# Side-chain swaps in a minibinder against a bacterial CopC domain-containing protein

The target is a bacterial CopC domain-containing protein, possibly a single domain of it.

Target sequence: MAIRTLFASLSFSASVDQQTGSMSVFDVVDELRVPQLPIHLQSFVISLILEKTSSSEKSGKLFIHLLTPDGKQATVGSGEMQFPAEQRKLKAIFRFGGFPINQFGDHRFVVSWLDKAGVKQGEAILDFSVVQATQVAQGAPQSSGKPEFPN

Starting minibinder: MERLRFEAVSIERENGDRELELRLRSSDGNIYRARLVDEDGDKILNVGIYRPLDAPLLDLEEFLALEDAIREAVEELGGYRVRFNPAVKR

Predicted structure:
């Protein structure tokens, strides 16, 4: 493939410093613990550092697909990307505007780079899981200090 | 078998001229929202799409149709352009 992924991250926040070009990523997500669904995430971000391995491809299309735990797929992002002149690396931040989560289980983002002919030239996979937070802290305080069995 | 289509229902300026709030109806009746922000002061708006919780998953052509409906509504309003590419390098 002509495009190699040097870095890929799912997080709540990211930035690139305009003076230094340094990327910062905050609150990396591999697992969301939530008491109940559905929820909307107010901030959800995919950060990428890509490298071209061939000088022939400088531009292309990028698509972001989500695979949900029930095995279905959606398109959740798209863009046209071009490597800066004389550079082998590209930094990109994709910010979602309010992201719905409706299912517990494993989710997968698949970010694909396609050349102008529609041939896939690179891919990044970002997995995260959604689990239900324990409800013990909410529950029966006095009686919960005593398991049902012993008492 | 019918692909979803999208139609703008309202577009409102917010926070002065810095933001737009756009509502779109899909052909199945769901209401999508888009918040468009002029981050750089150049009237090129970055778009955040807010999907309703109950809406079906969109395939590629449907997602692009949603983006096109947003672009058309903003262009009809005038005075702005839309950038769907996320903020990349500055």
């Amino acid at each position: 493939m002509a495009i190699r992924t040097l870095f890929a991250s799912l997080s709540f926040s990211a930035s690139v410093d305009q003076q230094t070009g340094s990327m910062s990523v905050f609150d990396v997500v591999d697992e969301l613990r939530v008491p109940q669904l559905p929820i909307h995430l107010q901030s959800f971000v995919i950060s990428l550092i890509l490298e071209k391995t061939s000088s022939s491809e400088k531009s292309g299309k990028l698509f972001i697909h989500l695979l949900t735990p029930d095995g279905k797929q959606a398109t959740v992002g798209s863009g046209e990307m071009q490597f800066p002149a004389e550079q082998r690396k590209l930094k990109a931040i994709f910010r979602f505007g309010g992201f719905p989560i409706n299912q517990f289980g494993d989710h997968r983002f698949v970010v694909s780079w396609l050349d102008k002919a529609g041939v896939k030239q690179g891919e990044a996979i970002l997995d995260f899981s959604v689990v239900q937070a324990t409800q013990v802290a909410q529950g029966a305080p006095q009686s919960s200090g005593k398991p049902e069995f012993p008492n | 078998m019918e692909r979803l289509r999208f139609e703008a229902v309202s577009i409102e300026r917010e926070n002065g001229d810095r933001e737009l709030e756009l509502r779109l109806r899909s052909s199945d009746g769901n209401i999508y929202r888009a918040r468009l922000v002029d981050e750089d002061g150049d009237k090129i708006l970055n778009v955040g799409i807010y999907r309703p919780l109950d809406a079906p998953l969109l395939d590629l052509e449907e997602f692009l149709a949603l983006e096109d409906a947003i672009r058309e509504a903003v262009e009809e309003l005038g005075g702005y352009r839309v950038r769907f590419n996320p903020a990349v390098k500055r």

All structures and binding outcomes here are computed predictions, with no affinity measurements behind them.

1. Phe63Met, in the binder's first helix, is predicted to bind far more weakly than the start. The phenyl ring lies against target strand residues Thr75, Val76 and Gly77, and with methionine the binder cannot be placed reliably. Glycine leaves the strand's backbone exposed, which probably suits a flat ring better than a flexible chain.

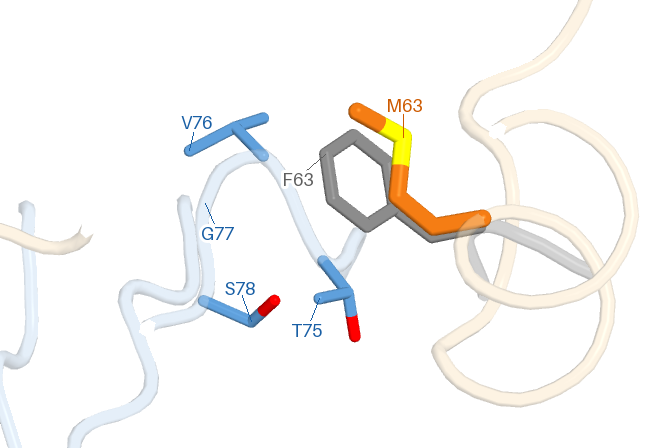
Phe63Met beside target Thr75 to Ser78, with the old side chain gray, the new one orange and target residues blue. In every panel, a dashed line is a polar contact in that particular model; the text follows the consensus of the predictions, so the two can differ.

2. Val88Tyr, in binder strand 6, leaves the modelled interaction about the same. Valine rests on target Met81, whereas tyrosine only grazes Val16, Leu90, Lys91 and Ala92. The larger ring seems to find no snug site, and the start remains the running best.

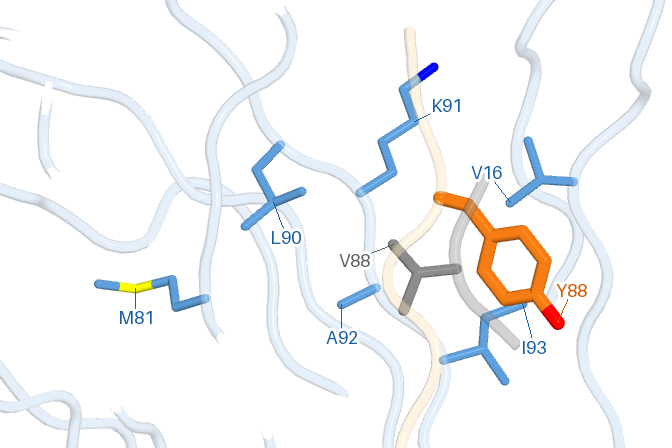
Val88Tyr with target Val16, Met81 and Leu90 to Ile93.

3. Leu60Glu, Pro86Ile and Ala87Glu together make little difference to predicted binding and are not kept. In the helix, Glu60 preserves leucine's packing against the target's Phe63 and its backbone hydrogen bond to Thr75. Binder positions 86 and 87 only brush the target, while Leu64 gains contact with target Phe63 and Val88 loses Met81.

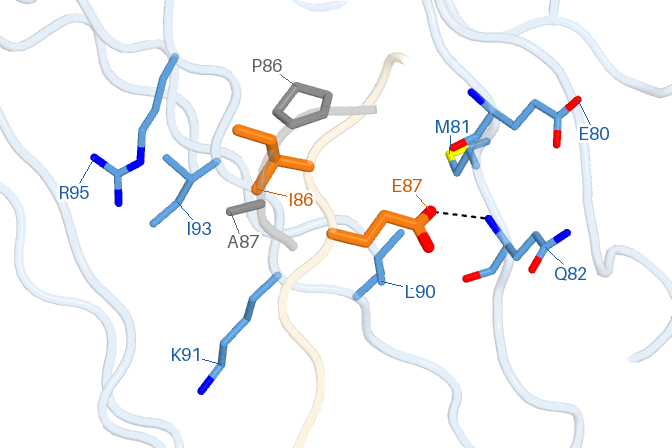
Pro86Ile and Ala87Glu near target Met81, Lys91 and Ile93.

4. Leu53Asn with Leu58Asn is expected to hurt badly, and no dependable complex emerges. In the binder's loop, Leu53 normally nestles against target Pro38, His40 and Pro100, while Leu58 pairs its backbone with target Thr75. Polar asparagine is plausibly a poor partner for those prolines, though either swap could be responsible.

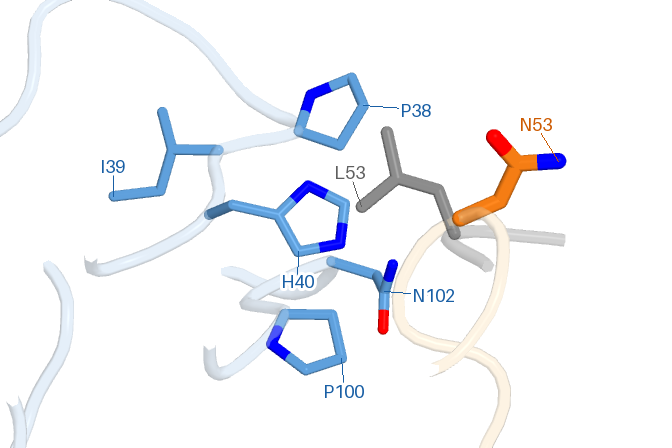
Leu53Asn among target Pro38, His40, Pro100 and Asn102.

5. Phe63Tyr gives a better predicted binder and becomes the running best. Tyrosine covers the same target residues as phenylalanine, Thr75 to Gly77, consistent with a preference for an aromatic ring. No hydrogen bond appears for the added hydroxyl, so the contacts leave the gain unexplained.

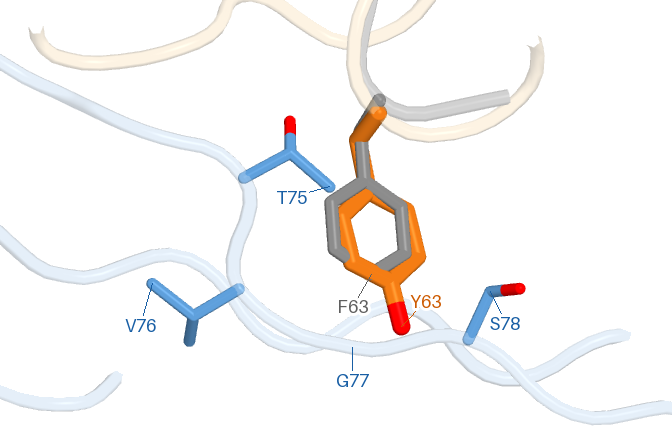
Phe63Tyr against target Thr75, Val76, Gly77 and Ser78.

6. With Pro86Gln, the modelled interaction gets stronger, and the swap is carried forward. Proline skims target Ala92, Ile93 and Phe94, and glutamine skims only Ile93, so extra packing is not the explanation. Replacing proline restores a backbone NH, which might help strand 6, but isoleucine does that too and brings no net gain in mutant 3.

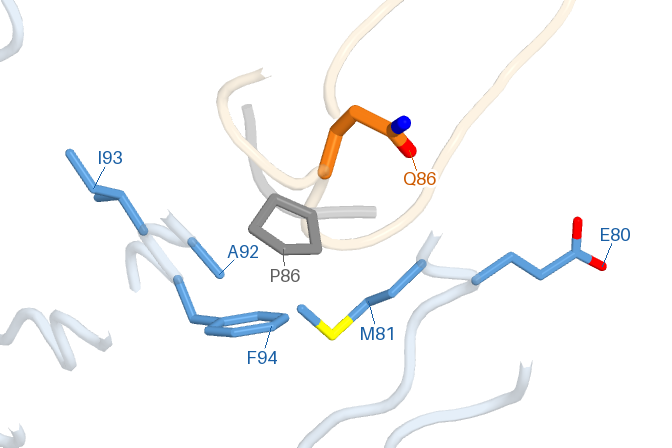
Pro86Gln alongside target Ala92, Ile93 and Phe94.

7. Leu53Tyr plus Tyr63Ser makes a far poorer predicted binder, with no trustworthy placement. Serine removes the ring covering target Thr75 to Gly77, and tyrosine may be too bulky for leucine's place by target Pro38, His40 and Pro100. The two effects cannot be separated.

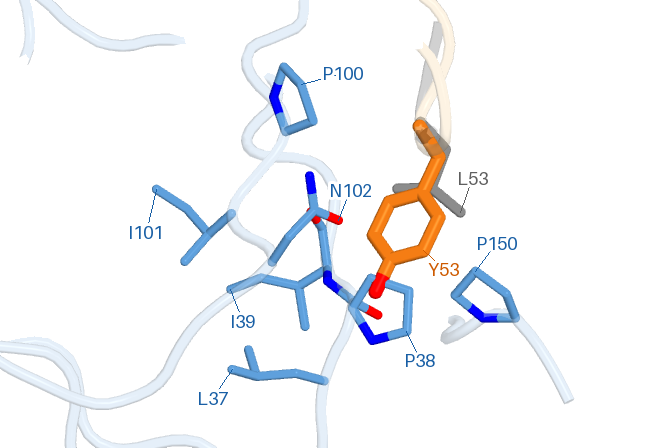
Leu53Tyr near target Pro38, Pro100 and Asn102.

8. Ile49Asn and Leu60Pro weaken the modelled interaction drastically, leaving the docking uncertain. In the running best, Ile49 on strand 4 lightly touches target Gly97 and Gly98, while Leu60 meets the target's Phe63 and bonds through its backbone to Thr75. Proline could disrupt that bond, and asparagine could destabilize the strand.

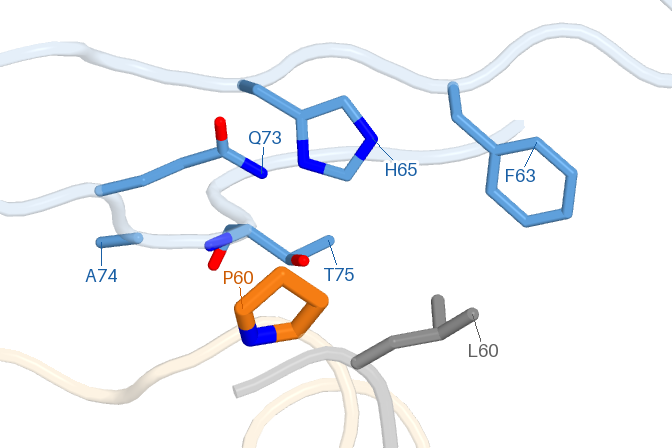
Leu60Pro with target Phe63, Ala74 and Thr75.

9. The mutant carrying Ile49Glu, Tyr50Leu and Arg90Leu is predicted to bind much more weakly and has no convincing bound arrangement. Binder positions 49 and 50 face target Gly97 and Gly98, whereas terminal Arg90 only skirts Gly21 and Lys91. A charge in place of the hydrophobic Ile49 is a reasonable suspect, but it is not tested alone.

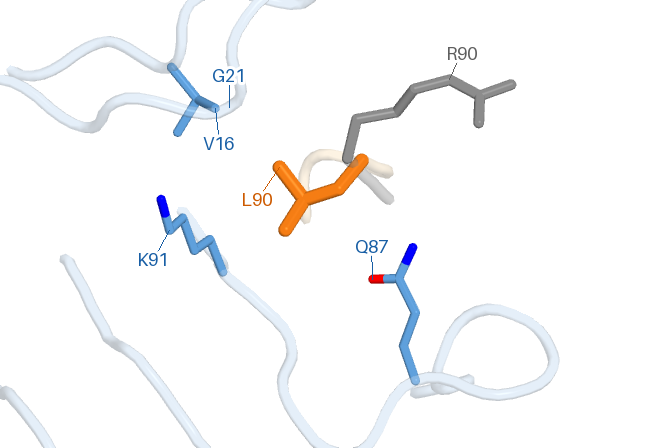
Arg90Leu near target Val16, Gly21, Gln87 and Lys91.

10. Tyr50Val with Arg51Tyr is predicted to bind far more tightly, and both join the running best. Val50 still lies against target Gly97 and Gly98. Tyr51 gives up arginine's contacts with target Val76 but keeps the Pro100 packing and the backbone bonds to His40 and Gly98. Binder Ile49 also gains a backbone bond to Gly98. Valine favors extended backbones, so the pair may improve strand alignment across the interface.

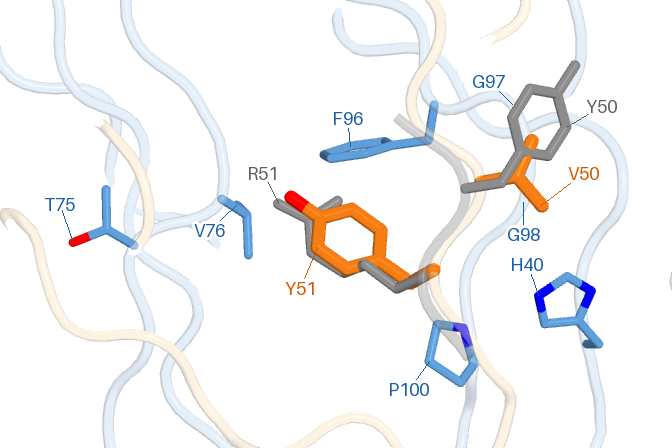
Tyr50Val and Arg51Tyr with target His40, Val76, Gly97, Gly98 and Pro100.

11. Tyr51Ile, Leu57Phe and Asn85Leu, all in binder loops, are expected to help and are kept. Ile51 retains the backbone bonds and packs against target Phe96 as well as Pro100. Phe57 extends leucine's contact with target Lys72 and Ala74 to Thr68 and Gln73, and Leu85 reaches beyond target Phe94 to Gly79 and Ala92. Elsewhere, binder Arg35 gains a hydrogen bond to the Gly97 backbone, and Leu53 picks up Pro100 again. Broader nonpolar burial probably contributes, though no single swap can take the credit.

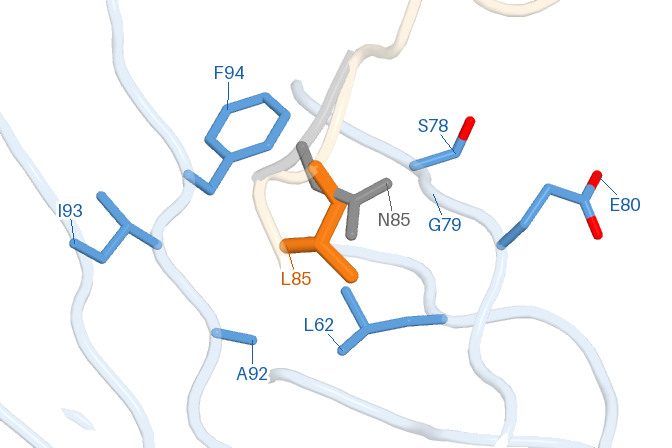
Asn85Leu beside target Gly79, Ala92 and Phe94.

12. Glu67Thr and Arg90Gln produce a much poorer predicted binder. The helix loses Glu67's hydrogen bond to target Ser78, perhaps because threonine is too short, and neither new residue holds a steady contact. The binder shifts, bringing Phe57 onto target Pro38 and His40 and breaking the bonds from Arg35 and Ile49 to the target's Gly97–Gly98 segment.

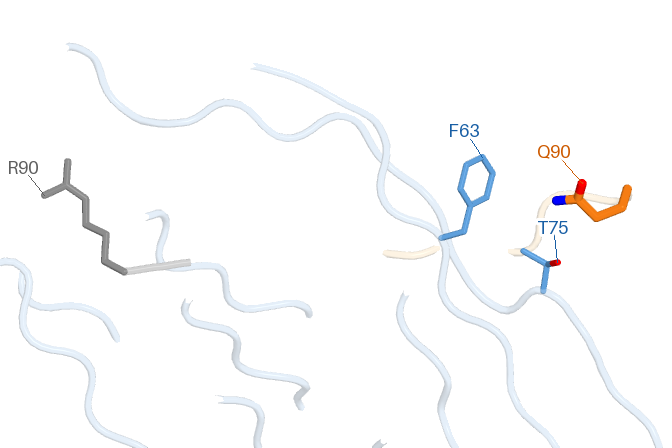
Arg90Gln, shown with target Phe63 and Thr75.

13. Combining Arg35Leu, Ile51Phe and Glu67Gln is expected to hurt severely. Leu35, on strand 3, touches target Gly97 but cannot supply arginine's hydrogen bond. Phe51 rests on target Val76 instead of Phe96 and Pro100, and its backbone bonds disappear. Gln67 bonds to the backbone of target Ser78, and binder Phe57 loses Thr68. Ring size alone is an unlikely cause, since tyrosine is accommodated at 51 in mutant 10.

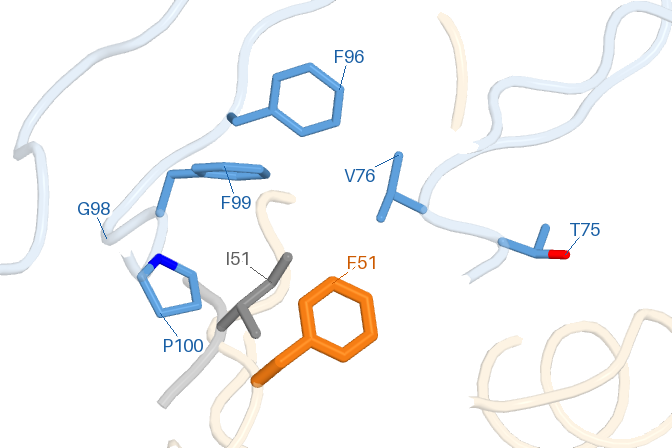
Ile51Phe among target Val76, Phe96, Gly98 and Pro100.

14. With Pro52Trp and Leu85Val, the modelled interaction gets far weaker. Pro52 lies just within reach of target His40 and Pro100, whereas tryptophan settles on Val76. The shorter Val85 keeps target Gly79 and Phe94 but loses Ala92. The binder moves, and new Phe57 contacts apparently fail to compensate for the lost Arg35 and Ile49 bonds to the target's glycine pair.

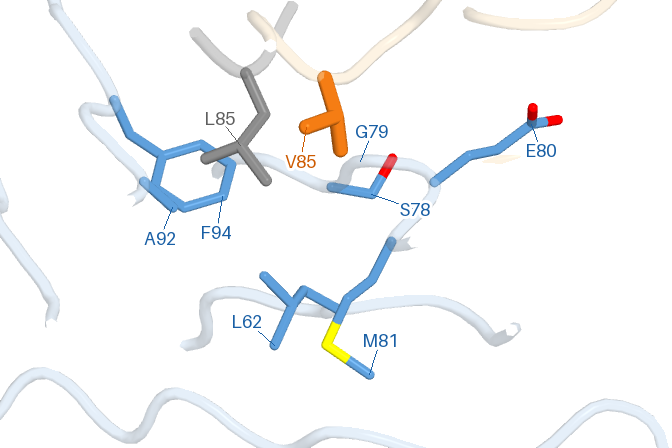
Leu85Val near target Gly79, Ala92 and Phe94.

15. Arg35Glu plus Asp59Ala is predicted to bind far more weakly, with no reliable docking. Glutamate cannot replace arginine as a donor to the backbone of target Gly97. Asp59 hardly contacts target Thr75, but it might stabilize the start of the binder's helix, so both swaps remain suspects.

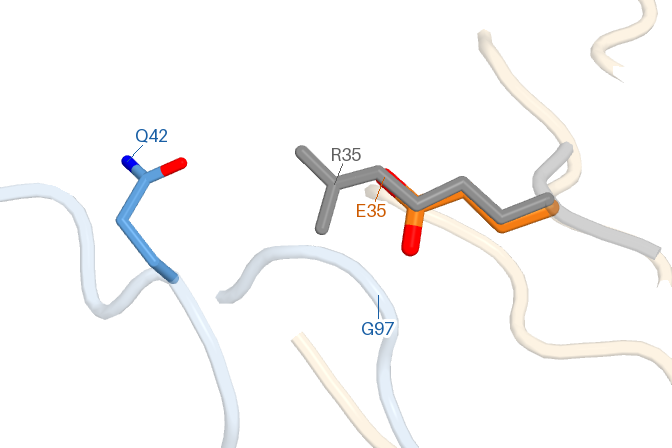
Arg35Glu with target Gln42 and Gly97.

16. Tyr63Ile alone is expected to hurt greatly. Tyrosine spans target Thr75 to Ser78 in the running best, and isoleucine yields no well-defined complex. Taken with the methionine mutant, this suggests that a hydrophobic side chain is insufficient here without a broad aromatic face.

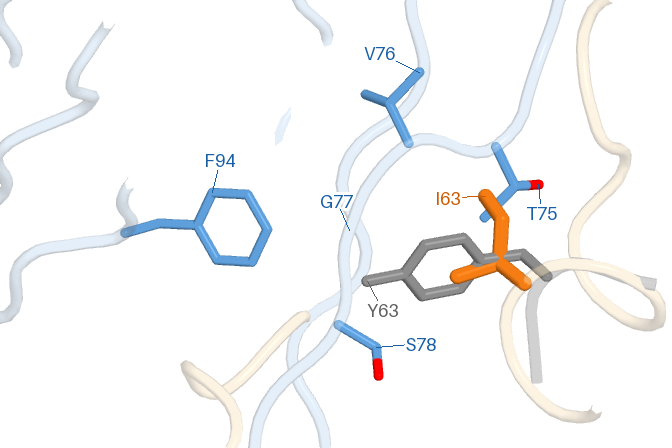
Tyr63Ile beside target Thr75 to Ser78 and Phe94.

17. Val50Asn with Glu67Asn is a far poorer predicted binder, whose position on the target is unresolved. Asparagine may support the strand beside target Gly97 and Gly98 less well than valine, and at 67 it may fall short of target Ser78. Either change could account for the loss.

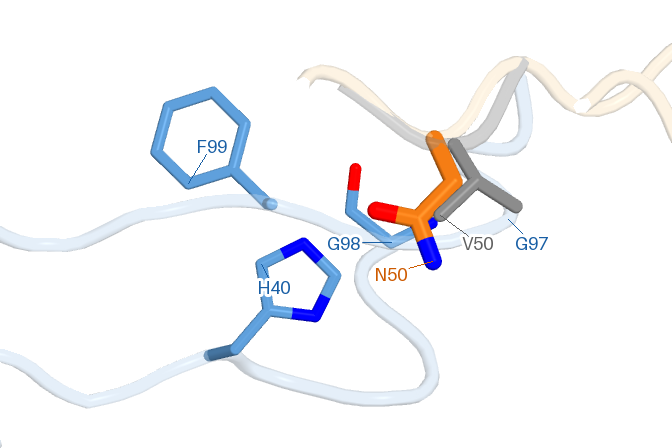
Val50Asn near target His40, Gly97, Gly98 and Phe99.

The best design overall is mutant 11, a far better predicted binder than the start, with a confidently modelled interface. Relative to the starting sequence it carries Tyr50Val, Arg51Ile, Leu57Phe, Phe63Tyr, Asn85Leu and Pro86Gln.

Final minibinder: MERLRFEAVSIERENGDRELELRLRSSDGNIYRARLVDEDGDKILNVGIVIPLDAPFLDLEEYLALEDAIREAVEELGGYRVRFLQAVKR

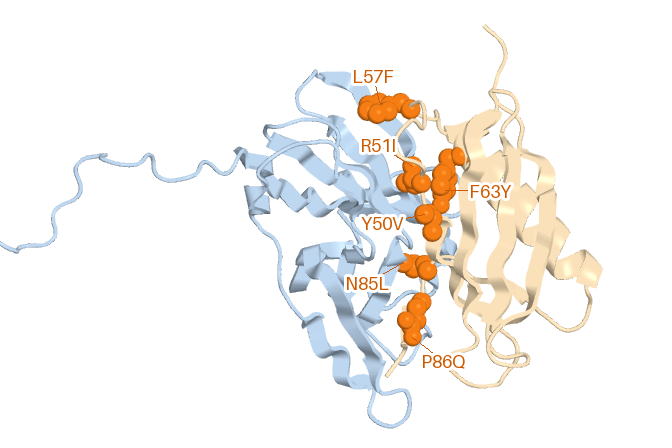
The whole final complex, with the target pale blue, the binder pale orange and side chains that differ from the start as orange spheres.

The predictions favor a binder that pairs its backbone with the target's strands. Binder residues 49 and 51 bond to the Gly97–Gly98 segment, supported by Val50's packing and a hydrogen bond from Arg35, and Leu58 pairs with target Thr75. In the final model, binder Gln86 and Val88 also pair with target Ile93 and Lys91, respectively, and Gln86 bonds to Arg95.

The clearest side-chain preference is an aromatic ring at binder position 63, with tyrosine the best of those tried, covering target Thr75 to Ser78. Glutamine over proline at 86 also has single-swap support. Evidence from combined swaps favors isoleucine at 51 against target Phe96 and Pro100, leucine at 53 by Pro38 and His40, phenylalanine at 57 over Lys72 to Ala74, leucine at 85 beside Ala92 and Phe94, and glutamate at 67 reaching Ser78.

The predictions disfavor losing the ring at binder position 63. With less certainty about each individual swap, they also argue against polar replacements at 49, 50 or 53, proline at 60, tryptophan at 52, shorter side chains at 67 and the removal of Arg35.